Engineer: The target is GDSL esterase/lipase 7-like from Durio zibethinus.

Target sequence: MMQAIYQLGARKFLVNNVSPLGCQPFNLNTKMHNTSCVEDVNQRIAFYNGLLPNLLTKLETSLKGSTFVLCDLYKVFEDVYTQPAAYGFTNVNGSCCIDEARNGTRGCARNVAPCADRTSHVFFDPFHPTESFHFIWMRRFLKDHSVCSPFTLFELMQL

Starting minibinder: MDYSIVAPPMIIGIDEKGNIYIAGVLQNVDDPDDIFMFVFKRKPDKPAELVLIVAPSEKLSKKAERVIKEIEREAKKAKTIEELLRVFIEYY

Predicted structure:
């Protein structure tokens, strides 16, 4: 994919790592766990995420004139899970919308009523973050050097 | 068609002319194997253009083709990046 977009003319790239999917409501509802998240899943993701910096360095070398930024989406989720109230969330592990006809294992049909206050939930359905979480995510990618390196998205856009 | 976005739309690339490449991933809610990534290129002050589709198979299903055409139609109406991202968010 990155090589194809490079051939189209892109030179400045933003790549995020994988979020802690062991904390996603789908996995919490379908997998056995004796902790708040499915840690086996998260350990596999942490291993994969550990490989990304070297992979991006190799891509940056092979794609002449490219600049890569790596953004730590895993950290964005972790920070919210650690202090949910600081971000305005009261529910980090449930779905705002549960489609009983689909046994809560898929997205909601458009006619299913969601929870009363989606802004207090991290997840809208078993797989997808709410709009409120997405704005936190994008804001940190834009400005937060603890999340993105070597540049923020805003800095990458200015190069 | 019941497709949902499985990854939030994201700026994934920028070229030397300042064009922005925005990617999303759509999956059929009734068929998890019917999944694809799409990429729109947006020039400053111009409508977004669909420039890339990536799927596990070489060929999109007919349902996926109809959905991406609808998204492309709505994306061309967006005057700002915010409006463009809202087009994709409608598939949450």
């Amino acid at each position: 994919m990155m090589q194809a977009i490079y051939q189209l003319g892109a030179r400045k790239f933003l790549v995020n790592n994988v979020s802690p999917l062991g904390c996603q409501p789908f996995n919490l509802n379908t997998k056995m766990h004796n902790t708040s998240c499915v840690e086996d899943v998260n350990q596999r993701i942490a291993f994969y995420n550990g490989l990304l910096p070297n992979l991006l360095t190799k891509l940056e070398t092979s794609l002449k004139g490219s600049t890569f930024v790596l953004c730590d989406l895993y950290k964005v989720f972790e920070d919210v899970y650690t202090q949910p109230a600081a971000y305005g969330f009261t529910n980090v592990n449930g779905s705002c919308c549960i489609d009983e006809a689909r046994n809560g294992t898929r997205g909601c049909a458009r006619n299913v009523a969601p929870c009363a206050d989606r802004t207090s939930h991290v997840f809208f359905d078993p797989f997808h973050p709410t709009e409120s979480f997405h704005f936190i995510w994008m804001r940190r990618f834009l400005k937060d050097h603890s999340v993105c390196s070597p540049f923020t998205l805003f800095e990458l856009m200015q190069l | 068609m019941d497709y949902s976005i499985v990854a939030p739309p994201m700026i994934i690339g920028i070229d030397e002319k300042g064009n922005i490449y925005i990617a999303g991933v759509l999956q059929n809610v009734d068929d998890p194997d019917d999944i694809f990534m799409f990429v729109f290129k947006r020039k400053p002050d111009k409508p977004a253009e669909l420039v890339l589709i990536v799927a596990p198979s070489e060929k999109l299903s007919k349902k996926a083709e109809r959905v991406i055409k609808e998204i492309e139609r709505e994306a061309k109406k967006a005057k700002t990046i915010e409006e463009l991202l809202r087009v994709f968010i409608e598939y949450y």

Analyst: Every structure and every change in binding discussed here is predicted, not measured.

Engineer: What does Asp15Asn do in the binder's second strand?

Analyst: It is predicted to be harmful, so the starting design remains the baseline. Asp15 rests against the target's Gly9, whereas the variant cannot be placed on the target with confidence. The swap removes a charge while keeping nearly the same shape, and the glycine contact does not explain why that matters.

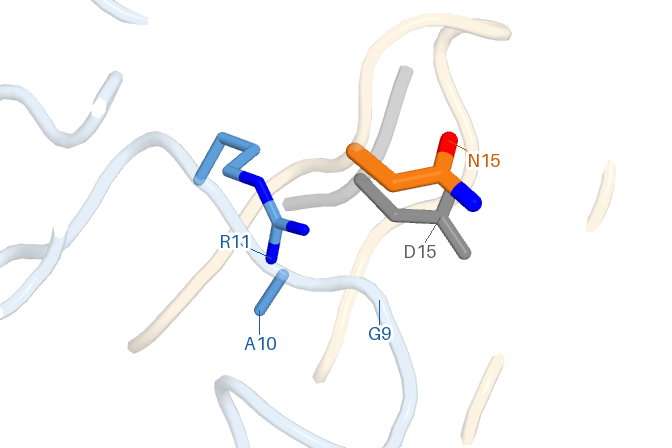
Asp15Asn, with the old side chain in gray, the new one in orange, and target residues Gly9, Ala10 and Arg11 in blue. Each close-up shows one of several predicted models, with close polar atoms joined by dashes; the description keeps to bonds found in a majority of the models.

Engineer: What about Gly13Ala+Ile35Lys+Glu90Ser?

Analyst: The modelled interface improves greatly, and this variant becomes the baseline. In the second strand, Gly13 only grazed the target, but alanine packs against target Phe13. Position 35, in the fourth strand, has no stable contact either way, and Ser90, in the second helix, gives up a backbone hydrogen bond to target Arg110. Alanine's methyl group may fill a gap and steady the strand, though no swap can be credited alone.

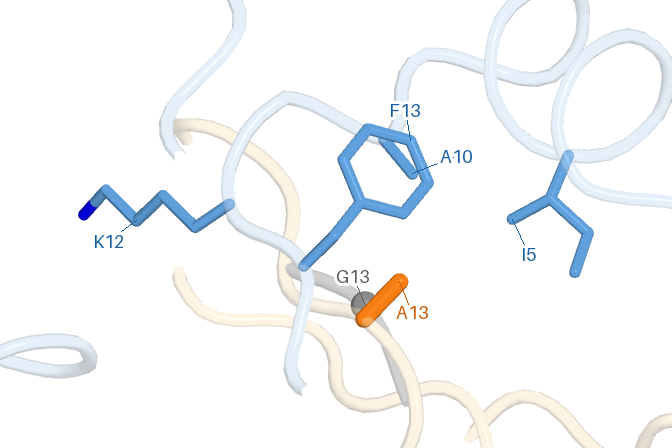
Gly13Ala beside target residues Ile5, Ala10, Lys12 and Phe13.

Engineer: How does Ile14Phe+Tyr92Phe fare?

Analyst: The pair is expected to hurt and is dropped. In the second strand, Phe14 keeps isoleucine's contacts and also reaches target Leu153, but binder Ile11 loses its own contact there. At the binder's tail, Tyr92 lay against target His128, while phenylalanine merely brushes target Pro129. The larger side chain at 14 may gain packing at a neighbour's expense.

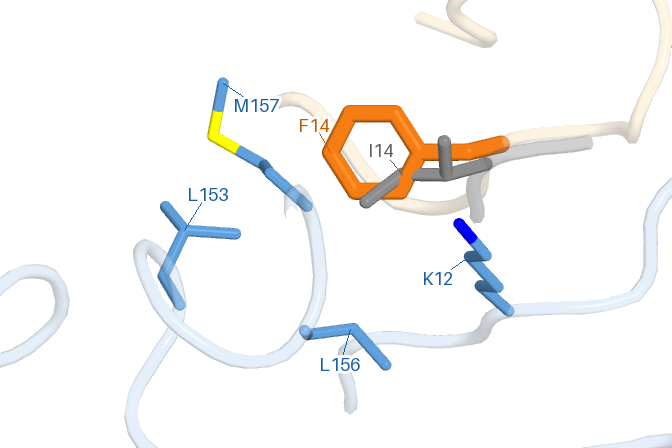
Ile14Phe among target residues Lys12, Leu153, Leu156 and Met157.

Engineer: And Ala13Val+Asp15Ser+Glu16Gln, along the second strand and the following loop?

Analyst: The modelled interface deteriorates, so the baseline stays. Val13 touches target Ile5 and Ala10 as well as Phe13, while positions 15 and 16 remain marginal. However, the binder shifts, pulling its Pro8 and Met10 away from target Trp137. Branched valine may need more room than this site offers.

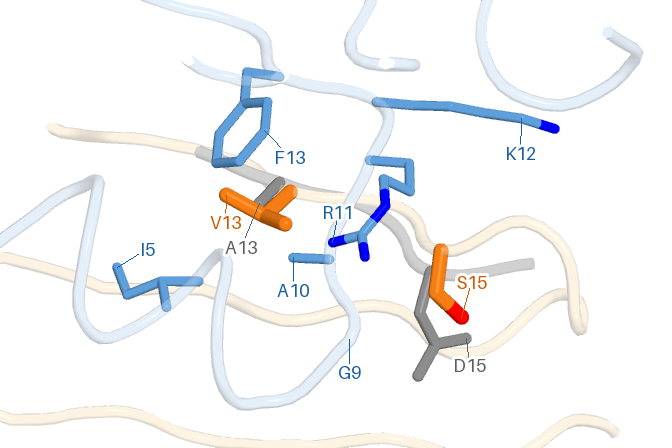
Ala13Val+Asp15Ser with target Ile5 and the stretch from Gly9 to Phe13.

Engineer: What happens with Ile12Val+Ala13Ser+Glu16Tyr?

Analyst: This variant is predicted to be harmless but brings no gain, and it is not kept. In the second strand, Val12 preserves the backbone hydrogen bond with target Leu14 and trades packing on target Ile5 for Leu153. Ser13 still meets target Phe13, and Tyr16 finds no lasting partner. The binder again shifts and loses those Trp137 contacts, so that loss alone cannot explain the previous result.

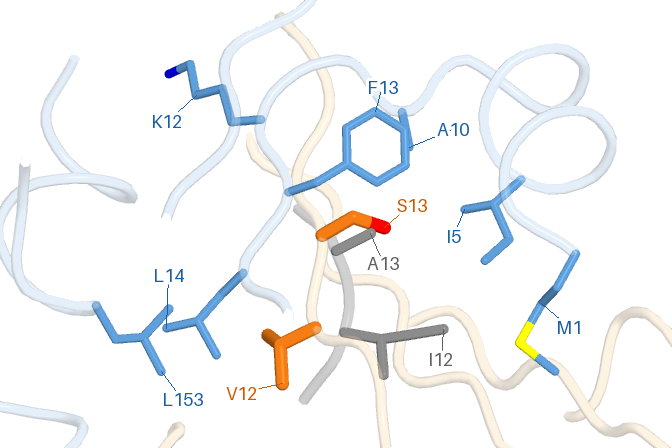
Ile12Val+Ala13Ser near target residues Ile5, Phe13, Leu14 and Leu153.

Engineer: What comes of Met10Lys+Glu82Gln+Ile89Thr?

Analyst: The modelled interface holds about level, and the baseline stands. In a binder loop, Met10 packed against target Trp137 and Phe141, while lysine instead hydrogen-bonds to target Asn16. In the second helix, Gln82 loosens from target Phe135, and Thr89 loses isoleucine's contacts with target Glu131 and His134. Perhaps the new bond compensates, or the lost packing contributes little in this pose.

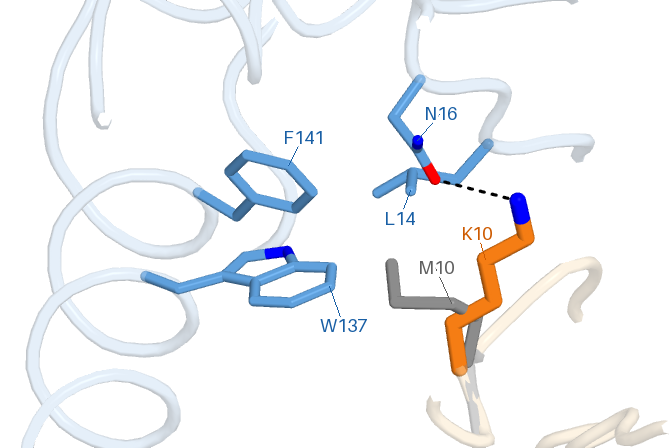
Met10Lys with target residues Leu14, Asn16, Trp137 and Phe141.

Engineer: How about Ile12Lys+Ala13Ile?

Analyst: It is expected to hurt badly and is discarded. Ile12 packed against target Ile5 and paired with the backbone of target Leu14, while Ala13 met target Phe13. The variant has no reliable pose. A charge in nonpolar surroundings and extra bulk between the paired strands are both plausible causes.

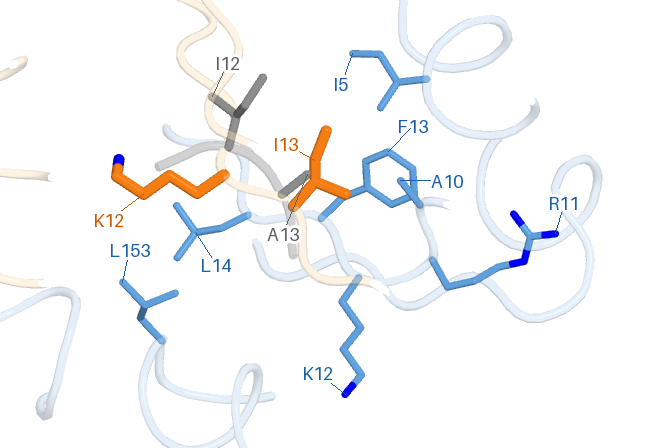
Ile12Lys+Ala13Ile beside target residues Ile5, Phe13, Leu14 and Leu153.

Engineer: What is the prediction for Met10Arg+Ile14Val+Tyr21His?

Analyst: The combination is predicted to be harmful, leaving the baseline in place. Arg10 only skims target Trp137, where methionine packed. Val14 loses contact with target Leu156 and the backbone bond with target Arg11. In the third strand, His21 lacks tyrosine's packing on target Leu8 and Ala10. Each swap thins nonpolar contact, so any could contribute.

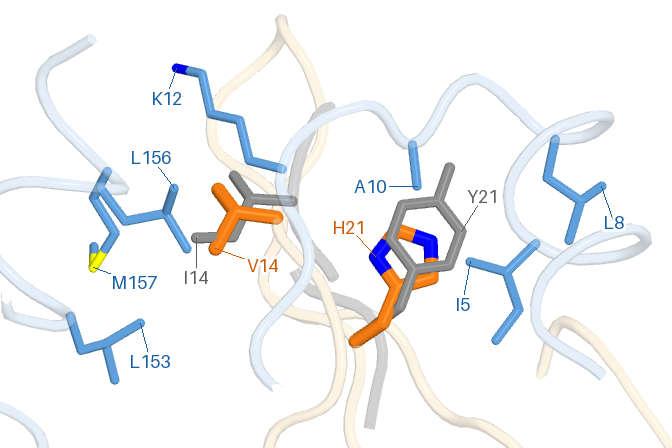
Ile14Val+Tyr21His with target residues including Leu8, Ala10, Lys12 and Leu156.

Engineer: What does Pro8Val do in the first strand?

Analyst: It is predicted to be helpful and joins the baseline. Proline lay against target Pro129 and Trp137, yet valine has no consistent target contact. The binder repositions: its Ser4 hydrogen-bonds to target His128, and its Ile11 leaves target Leu153 and gains Met1 and Met2. Valine suits a strand and restores the backbone NH that proline lacks, so the benefit is probably indirect.

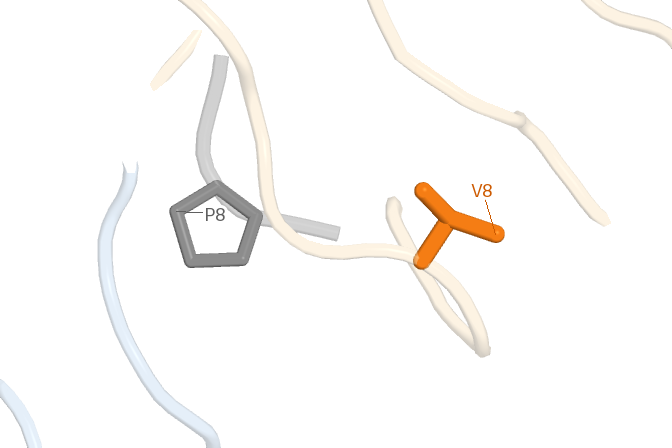
Pro8Val, with the old binder laid onto the new pose and no target residue near enough to draw.

Engineer: And Tyr3Ser+Ala55Leu+Ile89Met?

Analyst: Together they are expected to make little difference, and they are not adopted. Loop positions 3 and 55 have little or no target contact before or after. Met89 reproduces what isoleucine does in this pose, packing against target His134, Trp137 and Met138, with a backbone hydrogen bond to His134. Binder Ser4 loses its bond to target His128 at no evident net cost.

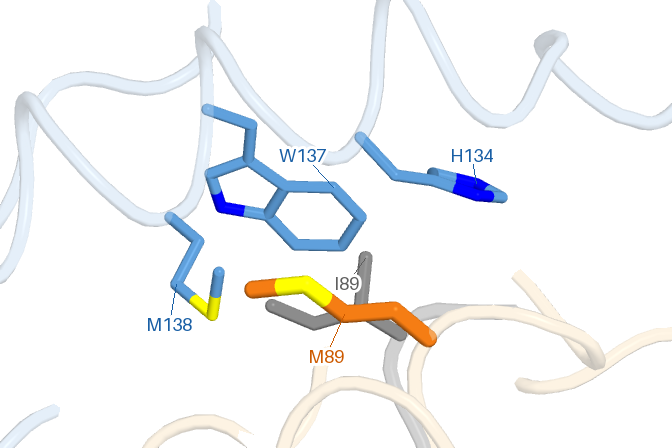
Ile89Met against target residues His134, Trp137 and Met138.

Engineer: What about Tyr21Arg alone?

Analyst: The modelled interface deteriorates, so tyrosine stays. Its ring lies against target Ile5, Leu8 and Ala10, and it hydrogen-bonds to the Leu8 backbone. Arginine makes only glancing contact. A flexible, charged side chain seems a poor substitute for a flat ring on this nonpolar patch.

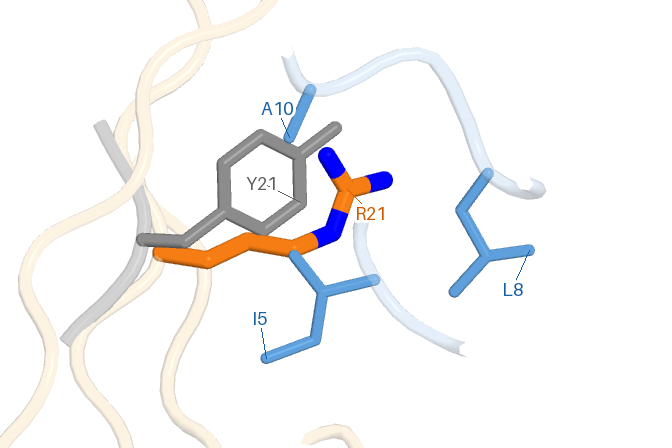
Tyr21Arg beside target residues Ile5, Leu8 and Ala10.

Engineer: How does Ile12Leu+Asp30Asn+Tyr92Glu compare?

Analyst: It is predicted to be very harmful and is set aside. Leu12 keeps the backbone bond with target Leu14 but no longer packs against that residue. In a loop, neutral Asn30 forfeits aspartate's salt bridge to target Arg106. Glu92 still touches target Trp137 but loses tyrosine's hydrogen bond to target Asn16 and contact with Leu73. These losses come together, so their shares are unknown.

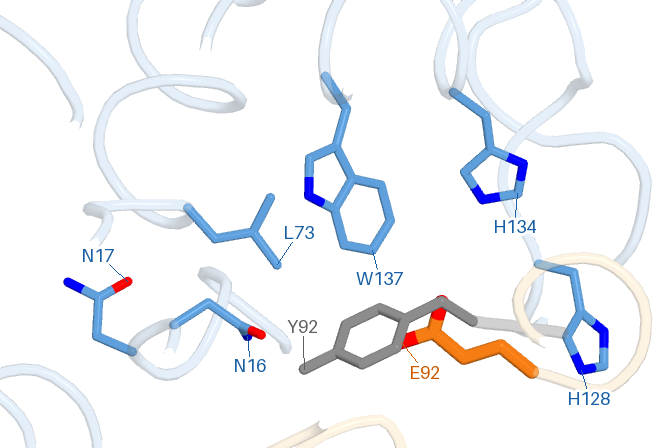
Tyr92Glu among target residues including Asn16, Leu73 and Trp137.

Engineer: What follows from Met37Tyr+Lys69Glu?

Analyst: The pair is predicted to be harmless, with no advantage over the baseline, which stays. In the fourth strand, tyrosine rests on target Met1 as methionine did. Position 69, in the first helix, does not engage the target with either charge, which may be why the reversal is tolerated.

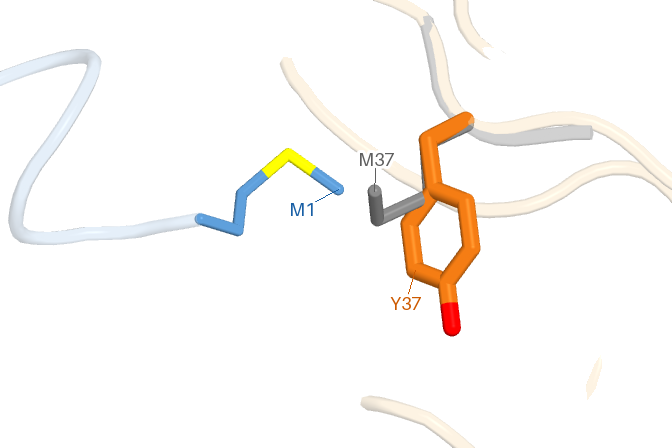
Met37Tyr next to target Met1.

Engineer: And Asp15Leu+Gly24Ile+Tyr91His?

Analyst: The modelled interface deteriorates sharply, and none is kept. Asp15 sat against target Gly9, while Gly24 in the third strand and Tyr91 in the second helix only grazed target Met1 and His128, respectively. No dependable pose emerges for the variant. Replacing Asp15 was unfavorable before, but a bulky isoleucine in place of glycine could also crowd the fold or the interface.

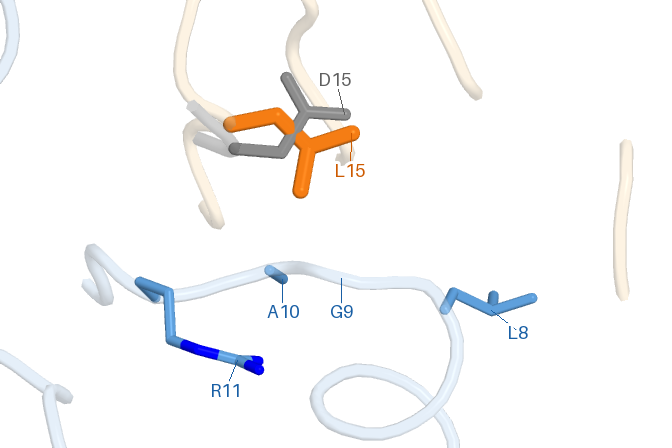
Asp15Leu near target residues Leu8, Gly9, Ala10 and Arg11.

Engineer: What does Pro9Asp+Ile89Met give?

Analyst: It is expected to help, and both swaps enter the baseline. In its loop, Pro9 packed against target Val15 and Asn16, whereas aspartate just brushes target Met1. Met89 keeps isoleucine's contacts. Elsewhere, binder Tyr3, Val6 and Met10 gain packing on target Gly107, Phe127 and Trp137, respectively. Since Ile89Met earlier appeared in a neutral variant, freeing the loop from proline is a plausible cause, though it is not isolated.

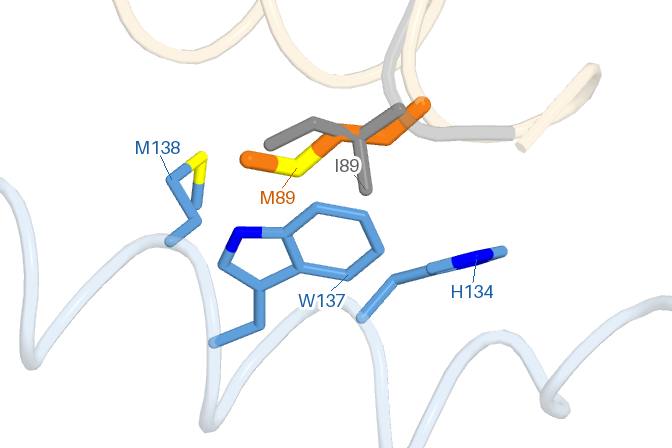
Ile89Met with target residues His134, Trp137 and Met138.

Engineer: Which design is best overall?

Analyst: The current baseline, carrying Pro8Val+Pro9Asp+Gly13Ala+Ile35Lys+Ile89Met+Glu90Ser. Its modelled interface improves greatly on the start and is predicted with confidence.

Final sequence: MDYSIVAVDMIIAIDEKGNIYIAGVLQNVDDPDDKFMFVFKRKPDKPAELVLIVAPSEKLSKKAERVIKEIEREAKKAKTIEELLRVFMSYY

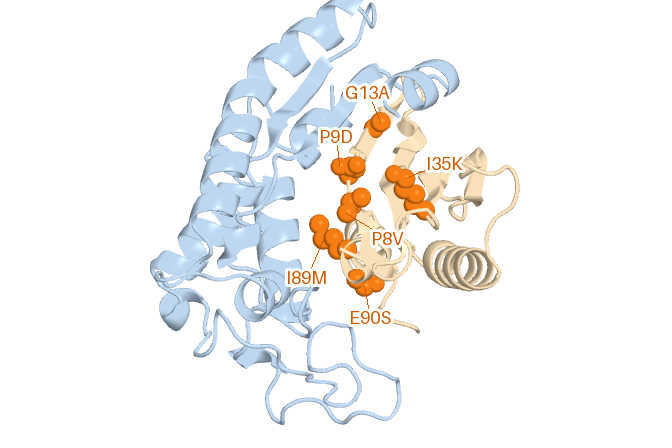
The whole final complex, with the target in pale blue, the binder in pale orange, and side chains that differ from the start as orange spheres.

Engineer: What does this target want from a binder?

Analyst: The predictions favor a binder strand paired with the target's strand from Arg11 to Leu14. Binder Ile12 and Ile14 supply backbone hydrogen bonds and nonpolar packing, with a small residue, alanine or perhaps serine, between them against target Phe13. Binder Ile11 and the aromatic Tyr21 cover the target helix around Ile5.

They also favor a nonpolar isoleucine or methionine at binder position 89 against target His134, Trp137 and Met138. An acidic Asp30 facing target Arg106 and Tyr92 against target Trp137 look worth keeping, though that evidence comes from combined swaps. Replacing the binder's prolines at 8 and 9 is favored too, apparently by letting other residues settle onto the target.

The clearest things to avoid in the binder are arginine at 21 and asparagine at 15, each predicted to hurt alone. Less certainly, the predictions argue against lysine or leucine at 12, branched side chains at 13, and either shrinking or enlarging Ile14.